Biochemist: The target is a bacterial NAD(+) diphosphatase: MHISHENQSNWIIIQNNEILLNSNNSLPSASNIAAIAPYFQRNFNLGAYEKVEYYCAEVDENITLDNSFYFLPLRKALSLMDKNQYGLGVKAYSVINWDKNHQFCGRCGALTLHQTIAFERICTPCDLSFFPRISPSIIVLIHREDHLLMARSPHFLPGIYGLIAGFVEAGESIEEAVYREVKEEVGIRIKNLSYFGSQPWPFPDSLMIAFMAEYESGEILIDNSEIEHADWYRYDNLPGRPSMSFSIASTLLDNFISHCELRYKNK

The starting binder is a nanobody: DVQLQASGGGSVQAGGSLRLSCVASQNIQSFNVMGWYRQVPGSQRERVALIDSELTADAGSVEGRFTISRDNAKNSIYLQMNNLKPEDSAVYYCRALNWRDYWGQGTQVTVSS

Predicted starting complex, target first:
């Protein structure tokens, strides 16, 4: 099931990390807004995309709407959006949270002012600007012929594994973060680091920067504070994985599996 | 973004042939893998044939009756389907995969006995 495209379905309305949909699974349109606008706590123009102007709003938790509307959790809603709607959904969530989180200056406590041209709030006494936060994070698929490294942390559901991932820290490049996270979490050396792609990931405000890499050397030596288990898995016998088919982690896996199916199946 | 347009389906008698085409809206050189999948109602999508950017392709797909090819100049992949059988009836989808995962809308193939 996907979020439906209808003419002028151009409002991304958010309440408590949920997105408002028409009962036919489309975004609200201009004709729907008269009933919703009295509940707006904030609203923004997201700009034009493919000749359609998009908007977002956060609505009061006390909103009362008839059965032609329903709220869907944001993670689920984003998983049902196409690529264009996904980007707009993330932008809406980011801009709304930016406005909520920057009403006062974090340095001096003064009220900030919203600039009308950009998503920028300004503290005049401090001469500081606040923009929507983007937190860079790396994720890497490490392969060894027809095997890849998968790991789980203690908080994962039983039997669920993922790829090595972590935030970029202050002072390091994204490549340095990859080598650091791999060494820290599983203790191996990698080579031939290759940029794969990126994806905004608003859980909470990440930009996921994805890589592939080859195993170089070393034995797996897990950091028990971060990793409960890690091992090499053959492309056709993977452990359980999160049900997040829209994630760049899922796409990394699918690329590796397809590559292996062409190169190693029946060999 | 990237759109995949599948075509070439239709009705054919058993033993016949069809050639499916999938045209991308942009250059396909950036895709690591492209391919064809098929689905009958109530079942999961089934891999039919894959081809990568180095032109490595599945050998002998579906009992050797189907051949995938890729034409980068035309931004297209093809599936040549020979000696069709009623069990080949399905919706055929093309897929293109790089850091994003793209699917075509599908084209119906119906093989009558």
């Amino acid at each position: 099931m996907h979020i439906s495209h209808e003419n002028q379905s151009n409002w991304i309305i958010i309440q408590n990390n949920e997105i408002l949909l028409n009962s036919n699974n489309s975004l609200p349109s201009a004709s729907n807004i008269a009933a919703i606008a009295p509940y707006f706590q904030r609203n923004f123009n997201l700009g034009a995309y493919e000749k359609v102007e998009y908007y977002c709003a956060e609505v009061d938790e006390n909103i009362t709407l008839d059965n032609s509307f329903y709220f869907l959790p944001l993670r689920k809603a984003l998983s049902l959006m196409d690529k264009n709607q996904y980007g707009l959904g993330v932008k809406a969530y980011s801009v709304i949270n930016w406005d909520k989180n920057h009403q006062f200056c974090g340095r001096c406590g003064a009220l900030t002012l919203h600039q009308t041209i950009a998503f920028e709030r300004i503290c005049t006494p401090c001469d500081l600007s606040f923009f929507p936060r983007i937190s860079p994070s790396i994720i890497v698929l490490i392969h060894r012929e027809d095997h890849l490294l998968m790991a789980r942390s203690p908080h994962f559901l039983p039997g669920i594994y993922g790829l090595i991932a972590g935030f970029v820290e202050a002072g390091e490049s994204i490549e340095e973060a990859v080598y650091r996270e791999v060494k820290e979490e599983v203790g191996i050396r990698i080579k031939n680091l290759s940029y794969f792609g990126s994806q905004p990931w608003p859980f909470p405000d990440s930009l996921m920067i994805a890589f592939m890499a080859e195993y170089e050397s070393g034995e797996i030596l897990i950091d028990n504070s971060e990793i409960e288990h890690a091992d090499w898995y053959r492309y056709d016998n993977l452990p359980g994985r999160p049900s997040m088919s829209f994630s760049i982690a899922s796409t990394l896996l699918d690329n590796f599996i397809s590559h292996c199916e062409l190169r190693y199946k029946n060999k | 973004d990237v759109q995949l347009q599948a075509s070439g389906g239709g009705s054919v008698q058993a033993g016949g042939s069809l050639r499916l085409s999938c045209v991308a809206s942009q250059n396909i050189q950036s895709f690591n893998v492209m391919g064809w999948y098929r689905q009958v109602p109530g079942s999961q999508r089934e891999r039919v044939a894959l081809i990568d950017s180095e032109l490595t392709a599945d050998a002998g797909s579906v009992e050797g009756r189907f051949t995938i090819s890729r034409d980068n100049a035309k931004n297209s992949i093809y599936l040549q389907m020979n000696n069709l059988k009623p069990e080949d009836s399905a919706v055929y989808y093309c897929r293109a995969l790089n850091w994003r995962d793209y699917w075509g809308q599908g084209t119906q193939v119906t093989v009558s006995s």

How does it sit on the target?

Structural biologist: The structures and binding effects are all computed, not measured, and may be mistaken. Numbering runs sequentially along each chain, with no antibody scheme.

The nanobody lies mainly along a target helix bearing Asp254, Asn255, Ser258, Glu261, Leu262 and Arg263. Binder Arg95, Arg47 and Asp52 form salt bridges with target Asp254, Glu261 and Arg263, respectively, while binder Val33, Leu50 and Leu97 rest against the helix. The CDR3 loop also reaches target Lys83 and a strand carrying Phe196 and Gly197.

Biochemist: What does Asp101→Ser in the binder's CDR3 do?

Structural biologist: Computed binding goes down sharply. Asp101 hydrogen-bonds through its backbone to target Lys83 and sits near the like-charged target Asp254. Serine would remove that repulsion, yet the variant has no reliable predicted pose. The contacts don't explain the loss.

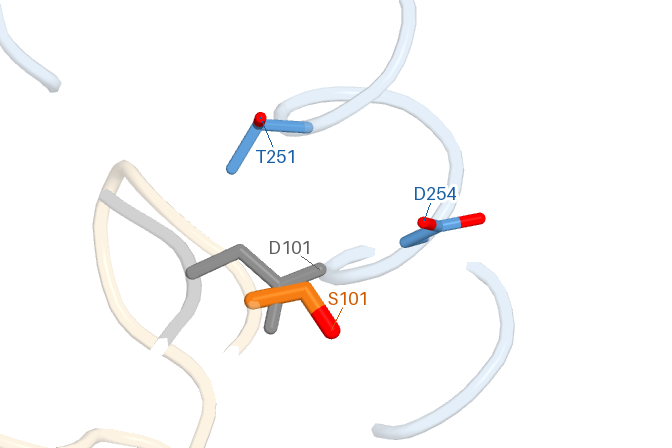
Asp101→Ser, with the old side chain in gray, the new one in orange, and target Thr251 and Asp254 in blue. Only one of the repeated predictions is pictured each time, with dashes for its possible hydrogen bonds; the text goes by what most predictions agree on, which may be fewer bonds.

Biochemist: And Leu97→Asn, in the same loop?

Structural biologist: It scores far below the starting design. Leucine lies against target Asp254 and Asn255, and with asparagine the binder can't be placed with confidence. Even polar residues offer carbon surfaces, which leucine probably covers better.

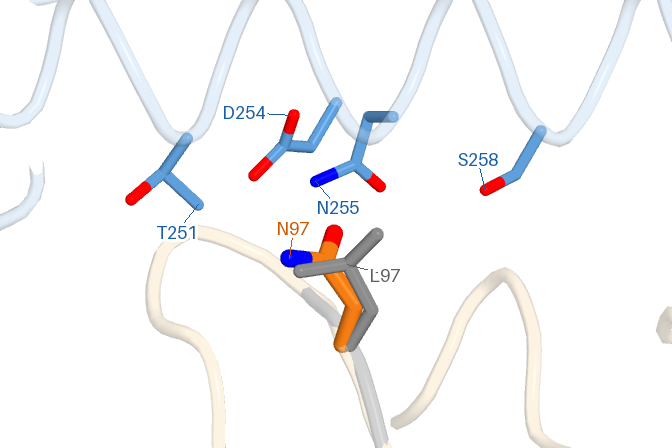
Leu97→Asn, laid onto the earlier design's pose, with target Thr251, Asp254, Asn255 and Ser258.

Biochemist: What about Ile51→Phe in CDR2?

Structural biologist: That is expected to hurt badly. Ile51 only grazes target Leu262, yet phenylalanine leaves the docking uncertain. The larger ring may disturb the nanobody's own packing and shift its neighbors Leu50 and Asp52, which both touch the helix.

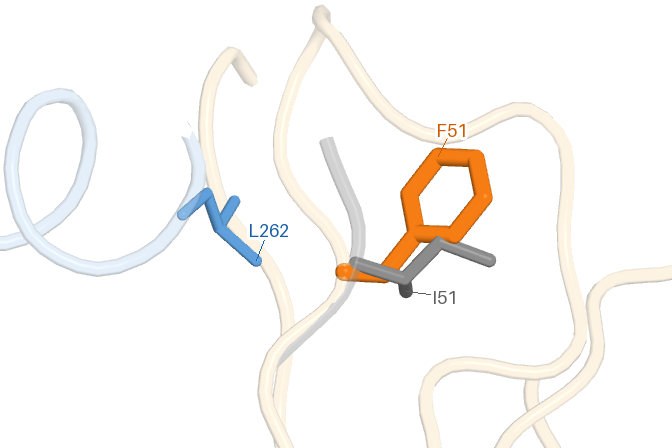
Ile51→Phe, superimposed on the earlier design's pose, beside target Leu262.

Biochemist: How does Asp101→Glu fare?

Structural biologist: It scores below the start, though by less than serine does. Glutamate keeps the charge and adds a carbon, and the pose is too uncertain to say whether the backbone bond to target Lys83 survives. Both charge and length may matter here, perhaps for the loop's shape.

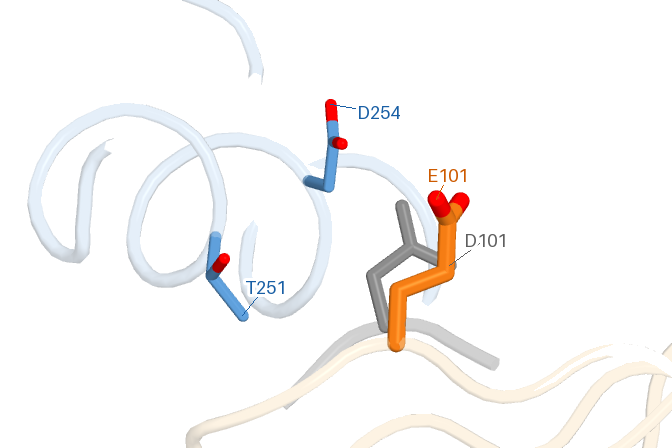
Asp101→Glu near target Thr251 and Asp254.

Biochemist: What happens with Leu97→Tyr?

Structural biologist: Computed binding drops a long way. No dependable arrangement replaces leucine's fit against target Asp254 and Asn255. A long, rigid ring may be too much for that space.

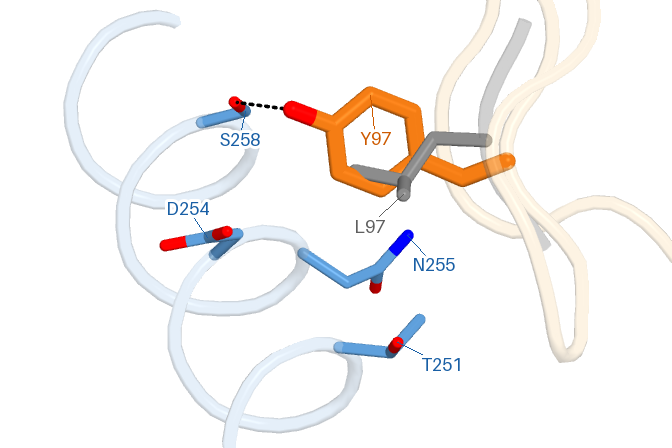
Leu97→Tyr with target Thr251, Asp254, Asn255 and Ser258.

Biochemist: And next door, Asn98→Thr?

Structural biologist: It is computed to be unfavorable. Asn98 hydrogen-bonds to target Asn255 through its backbone, which threonine could do in principle, but the variant's placement is unclear. Branching close to the main chain might change the loop's conformation.

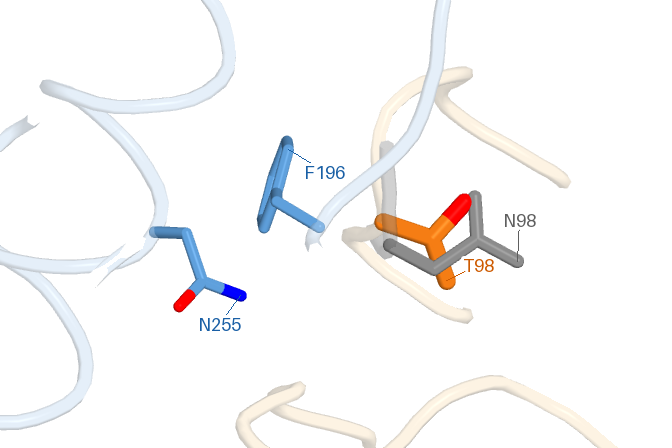
Asn98→Thr with target Phe196 and Asn255.

Biochemist: What does Asn98→Tyr give?

Structural biologist: It scores far below the start, with no trustworthy pose to show the bond to target Asn255. Both replacements lose ground, so asparagine may support a local backbone shape that neither favors.

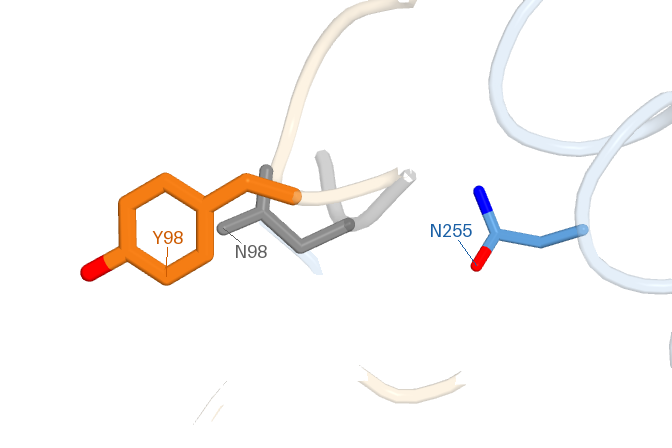
Asn98→Tyr, laid onto the earlier design's pose, beside target Asn255.

Biochemist: How about Leu97→His?

Structural biologist: It is computed to be strongly unfavorable. The docking becomes doubtful, and with it the packing against target Asp254 and Asn255. Asparagine, tyrosine and histidine differ in size but all bring flat groups with polar atoms, suggesting that this spot prefers an aliphatic side chain. The start is still the best design so far.

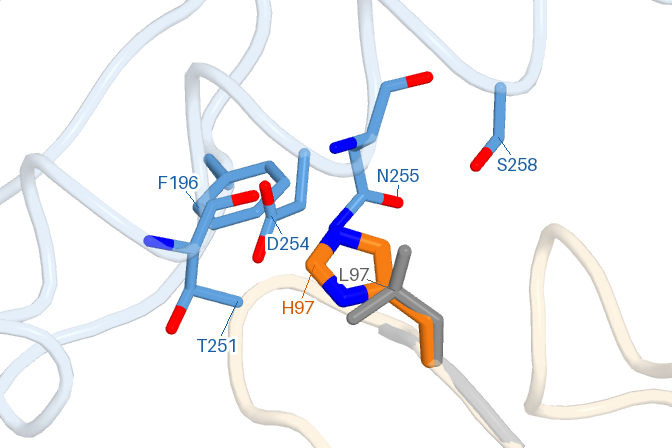
Leu97→His, placed on the earlier design's pose, with target Phe196, Thr251, Asp254, Asn255 and Ser258.

Biochemist: What does Trp99→Tyr do?

Structural biologist: Computed binding goes up, and the substitution is carried forward. In this CDR3 position tyrosine lies against target Phe196 and Gly197, just as tryptophan does. Glycine leaves the strand's backbone open to a flat ring. The smaller ring may fit more comfortably, though the unchanged partners don't settle the reason.

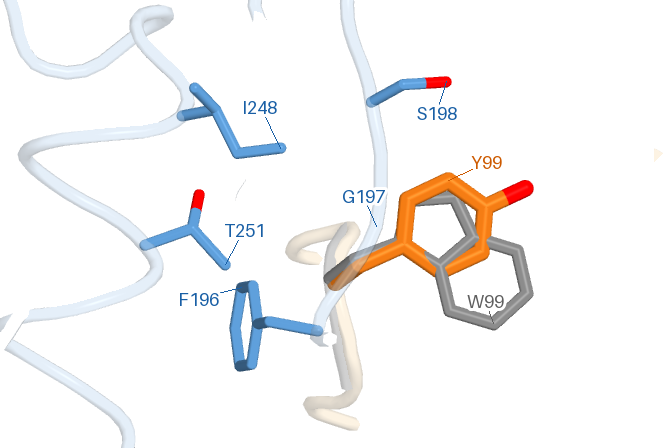
Trp99→Tyr with target Phe196, Gly197, Ser198, Ile248 and Thr251.

Biochemist: Building on that design, what about Thr56→Ser in CDR2?

Structural biologist: It scores far below the best design so far, so threonine stays. Thr56 both hydrogen-bonds to target Arg263 and leans against it. Serine keeps the hydroxyl but yields no reliable pose. Threonine's methyl group may supply packing or keep the hydroxyl oriented.

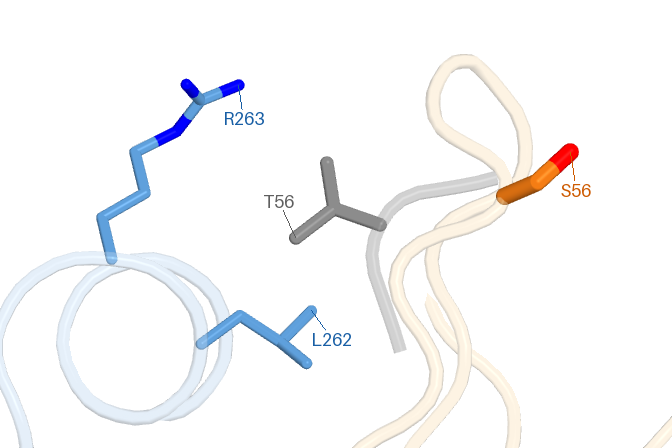
Thr56→Ser beside target Leu262 and Arg263.

Biochemist: And Arg100→Tyr in CDR3?

Structural biologist: This step is expected to help, and it is kept along with Tyr99. Both side chains rest against target Lys83, but tyrosine offers the lysine an aromatic face with no positive charge, which plausibly suits it better. Binder Tyr102 also gains a hydrogen bond to that lysine.

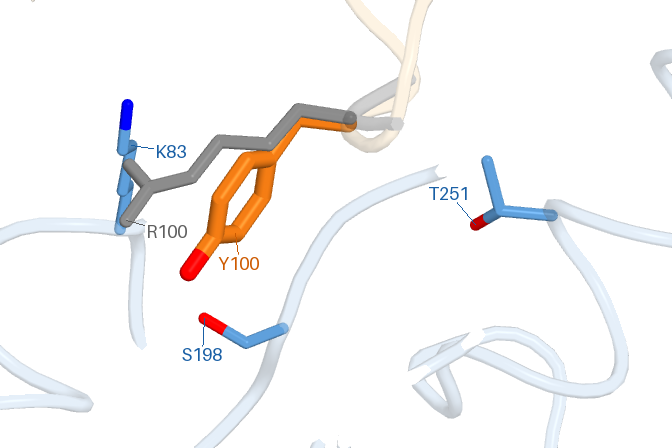
Arg100→Tyr with target Lys83, Ser198 and Thr251.

Biochemist: With Tyr100 in place, what does Tyr99→Trp do?

Structural biologist: Computed binding goes down steeply, so Tyr99 remains. Tyrosine covers target Phe196 and Gly197, whereas the tryptophan variant has no clear placement. Tryptophan does reach that patch in the starting design, so it may be harder to accommodate beside binder Tyr100.

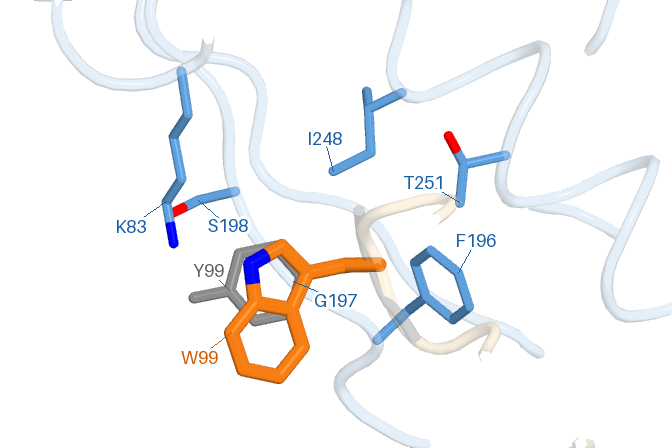
Tyr99→Trp with target Lys83, Phe196, Gly197, Ser198, Ile248 and Thr251.

Biochemist: What comes of Arg95→Tyr, at the base of CDR3?

Structural biologist: It is expected to hurt a great deal and isn't kept. Arg95 forms a salt bridge with target Asp254, which neutral tyrosine can't reproduce, and the pose becomes uncertain. Losing the positive charge may also leave that aspartate uncompensated near binder Asp101.

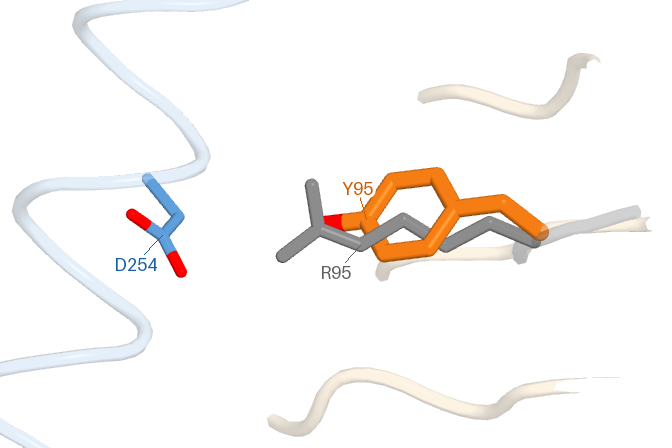
Arg95→Tyr, laid onto the earlier design's pose, beside target Asp254.

Biochemist: How does Leu55→Gly in CDR2 fare?

Structural biologist: It scores above the best design so far and is carried forward. Neither residue touches the target consistently, so the effect looks indirect. Glycine may let the loop turn more easily, or remove an exposed greasy side chain. Binder Tyr99 gains contact with target Lys83, but the contacts don't show how the two changes are linked.

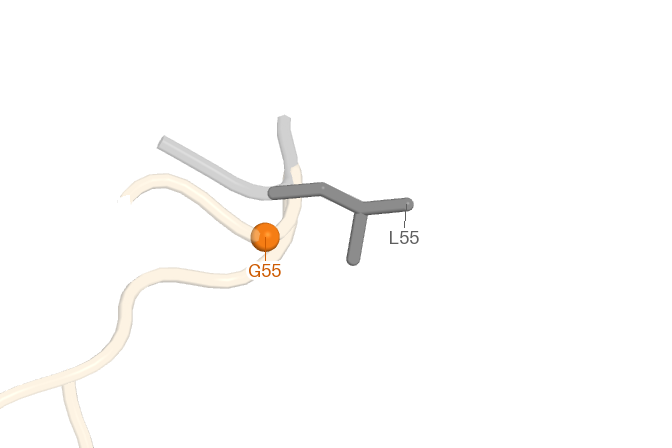
Leu55→Gly, with no target residue close enough to be drawn.

Biochemist: And Asp58→Tyr, also in CDR2?

Structural biologist: It is computed to be favorable and is kept. At this stage Asp58 has a salt bridge with target Lys265, while tyrosine only brushes target Asn266. Elsewhere, though, binder Leu50 gains packing against target Glu261, and binder Ala57 against target Leu262. A closer fit along the helix may outweigh a charge pair with the target's tail.

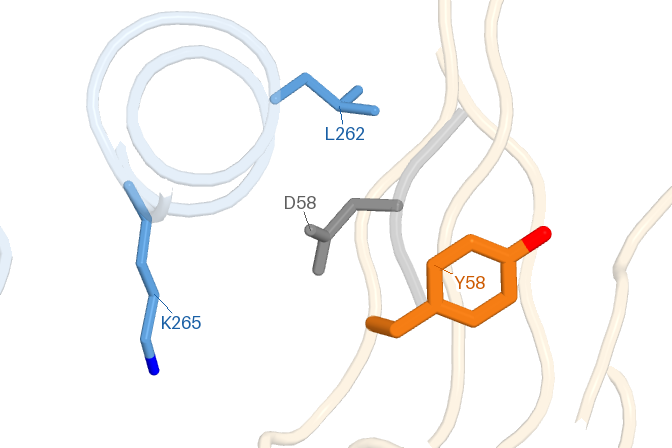
Asp58→Tyr with target Leu262 and Lys265.

Biochemist: Which design comes out best overall?

Structural biologist: The one carrying Leu55→Gly/Asp58→Tyr/Trp99→Tyr/Arg100→Tyr. It scores far above the start, and its interface is predicted with confidence.

Its sequence is: DVQLQASGGGSVQAGGSLRLSCVASQNIQSFNVMGWYRQVPGSQRERVALIDSEGTAYAGSVEGRFTISRDNAKNSIYLQMNNLKPEDSAVYYCRALNYYDYWGQGTQVTVSS

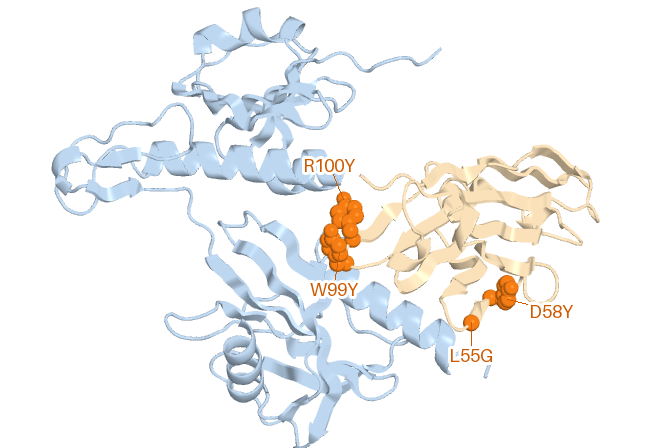
The whole final complex, with the target in pale blue, the binder in pale orange, and side chains that differ from the start as orange spheres.

Biochemist: So what does this target want from a binder?

Structural biologist: Along the helix, the predictions favor complementary charges around aliphatic packing. Binder Arg95 pairs with target Asp254, binder Arg47 with target Glu261, and binder Asp52 and Glu54 with target Arg263. Binder Val33, Leu50, Ala57 and Leu97 supply the packing, and binder Asn32 hydrogen-bonds to target Asn255. Of these, only positions 95 and 97 are tested by substitution.

Beside the helix, they favor tyrosines. Binder Tyr99 covers target Phe196 and Gly197, and binder Tyr99, Tyr100 and Tyr102 all hydrogen-bond to target Lys83, with Tyr100 reaching its backbone. Binder Asp1 adds a salt bridge to that lysine. In CDR2, Gly55 and Tyr58 are favored, apparently for indirect reasons.

On the binder, the predictions argue against polar or aromatic replacements for Leu97, trading Arg95 for tyrosine, and tryptophan at 99, especially beside Tyr100. They also favor keeping Ile51, Thr56, Asn98 and Asp101, where every replacement tried lowers computed binding, even though those side chains make little direct contact in the final model.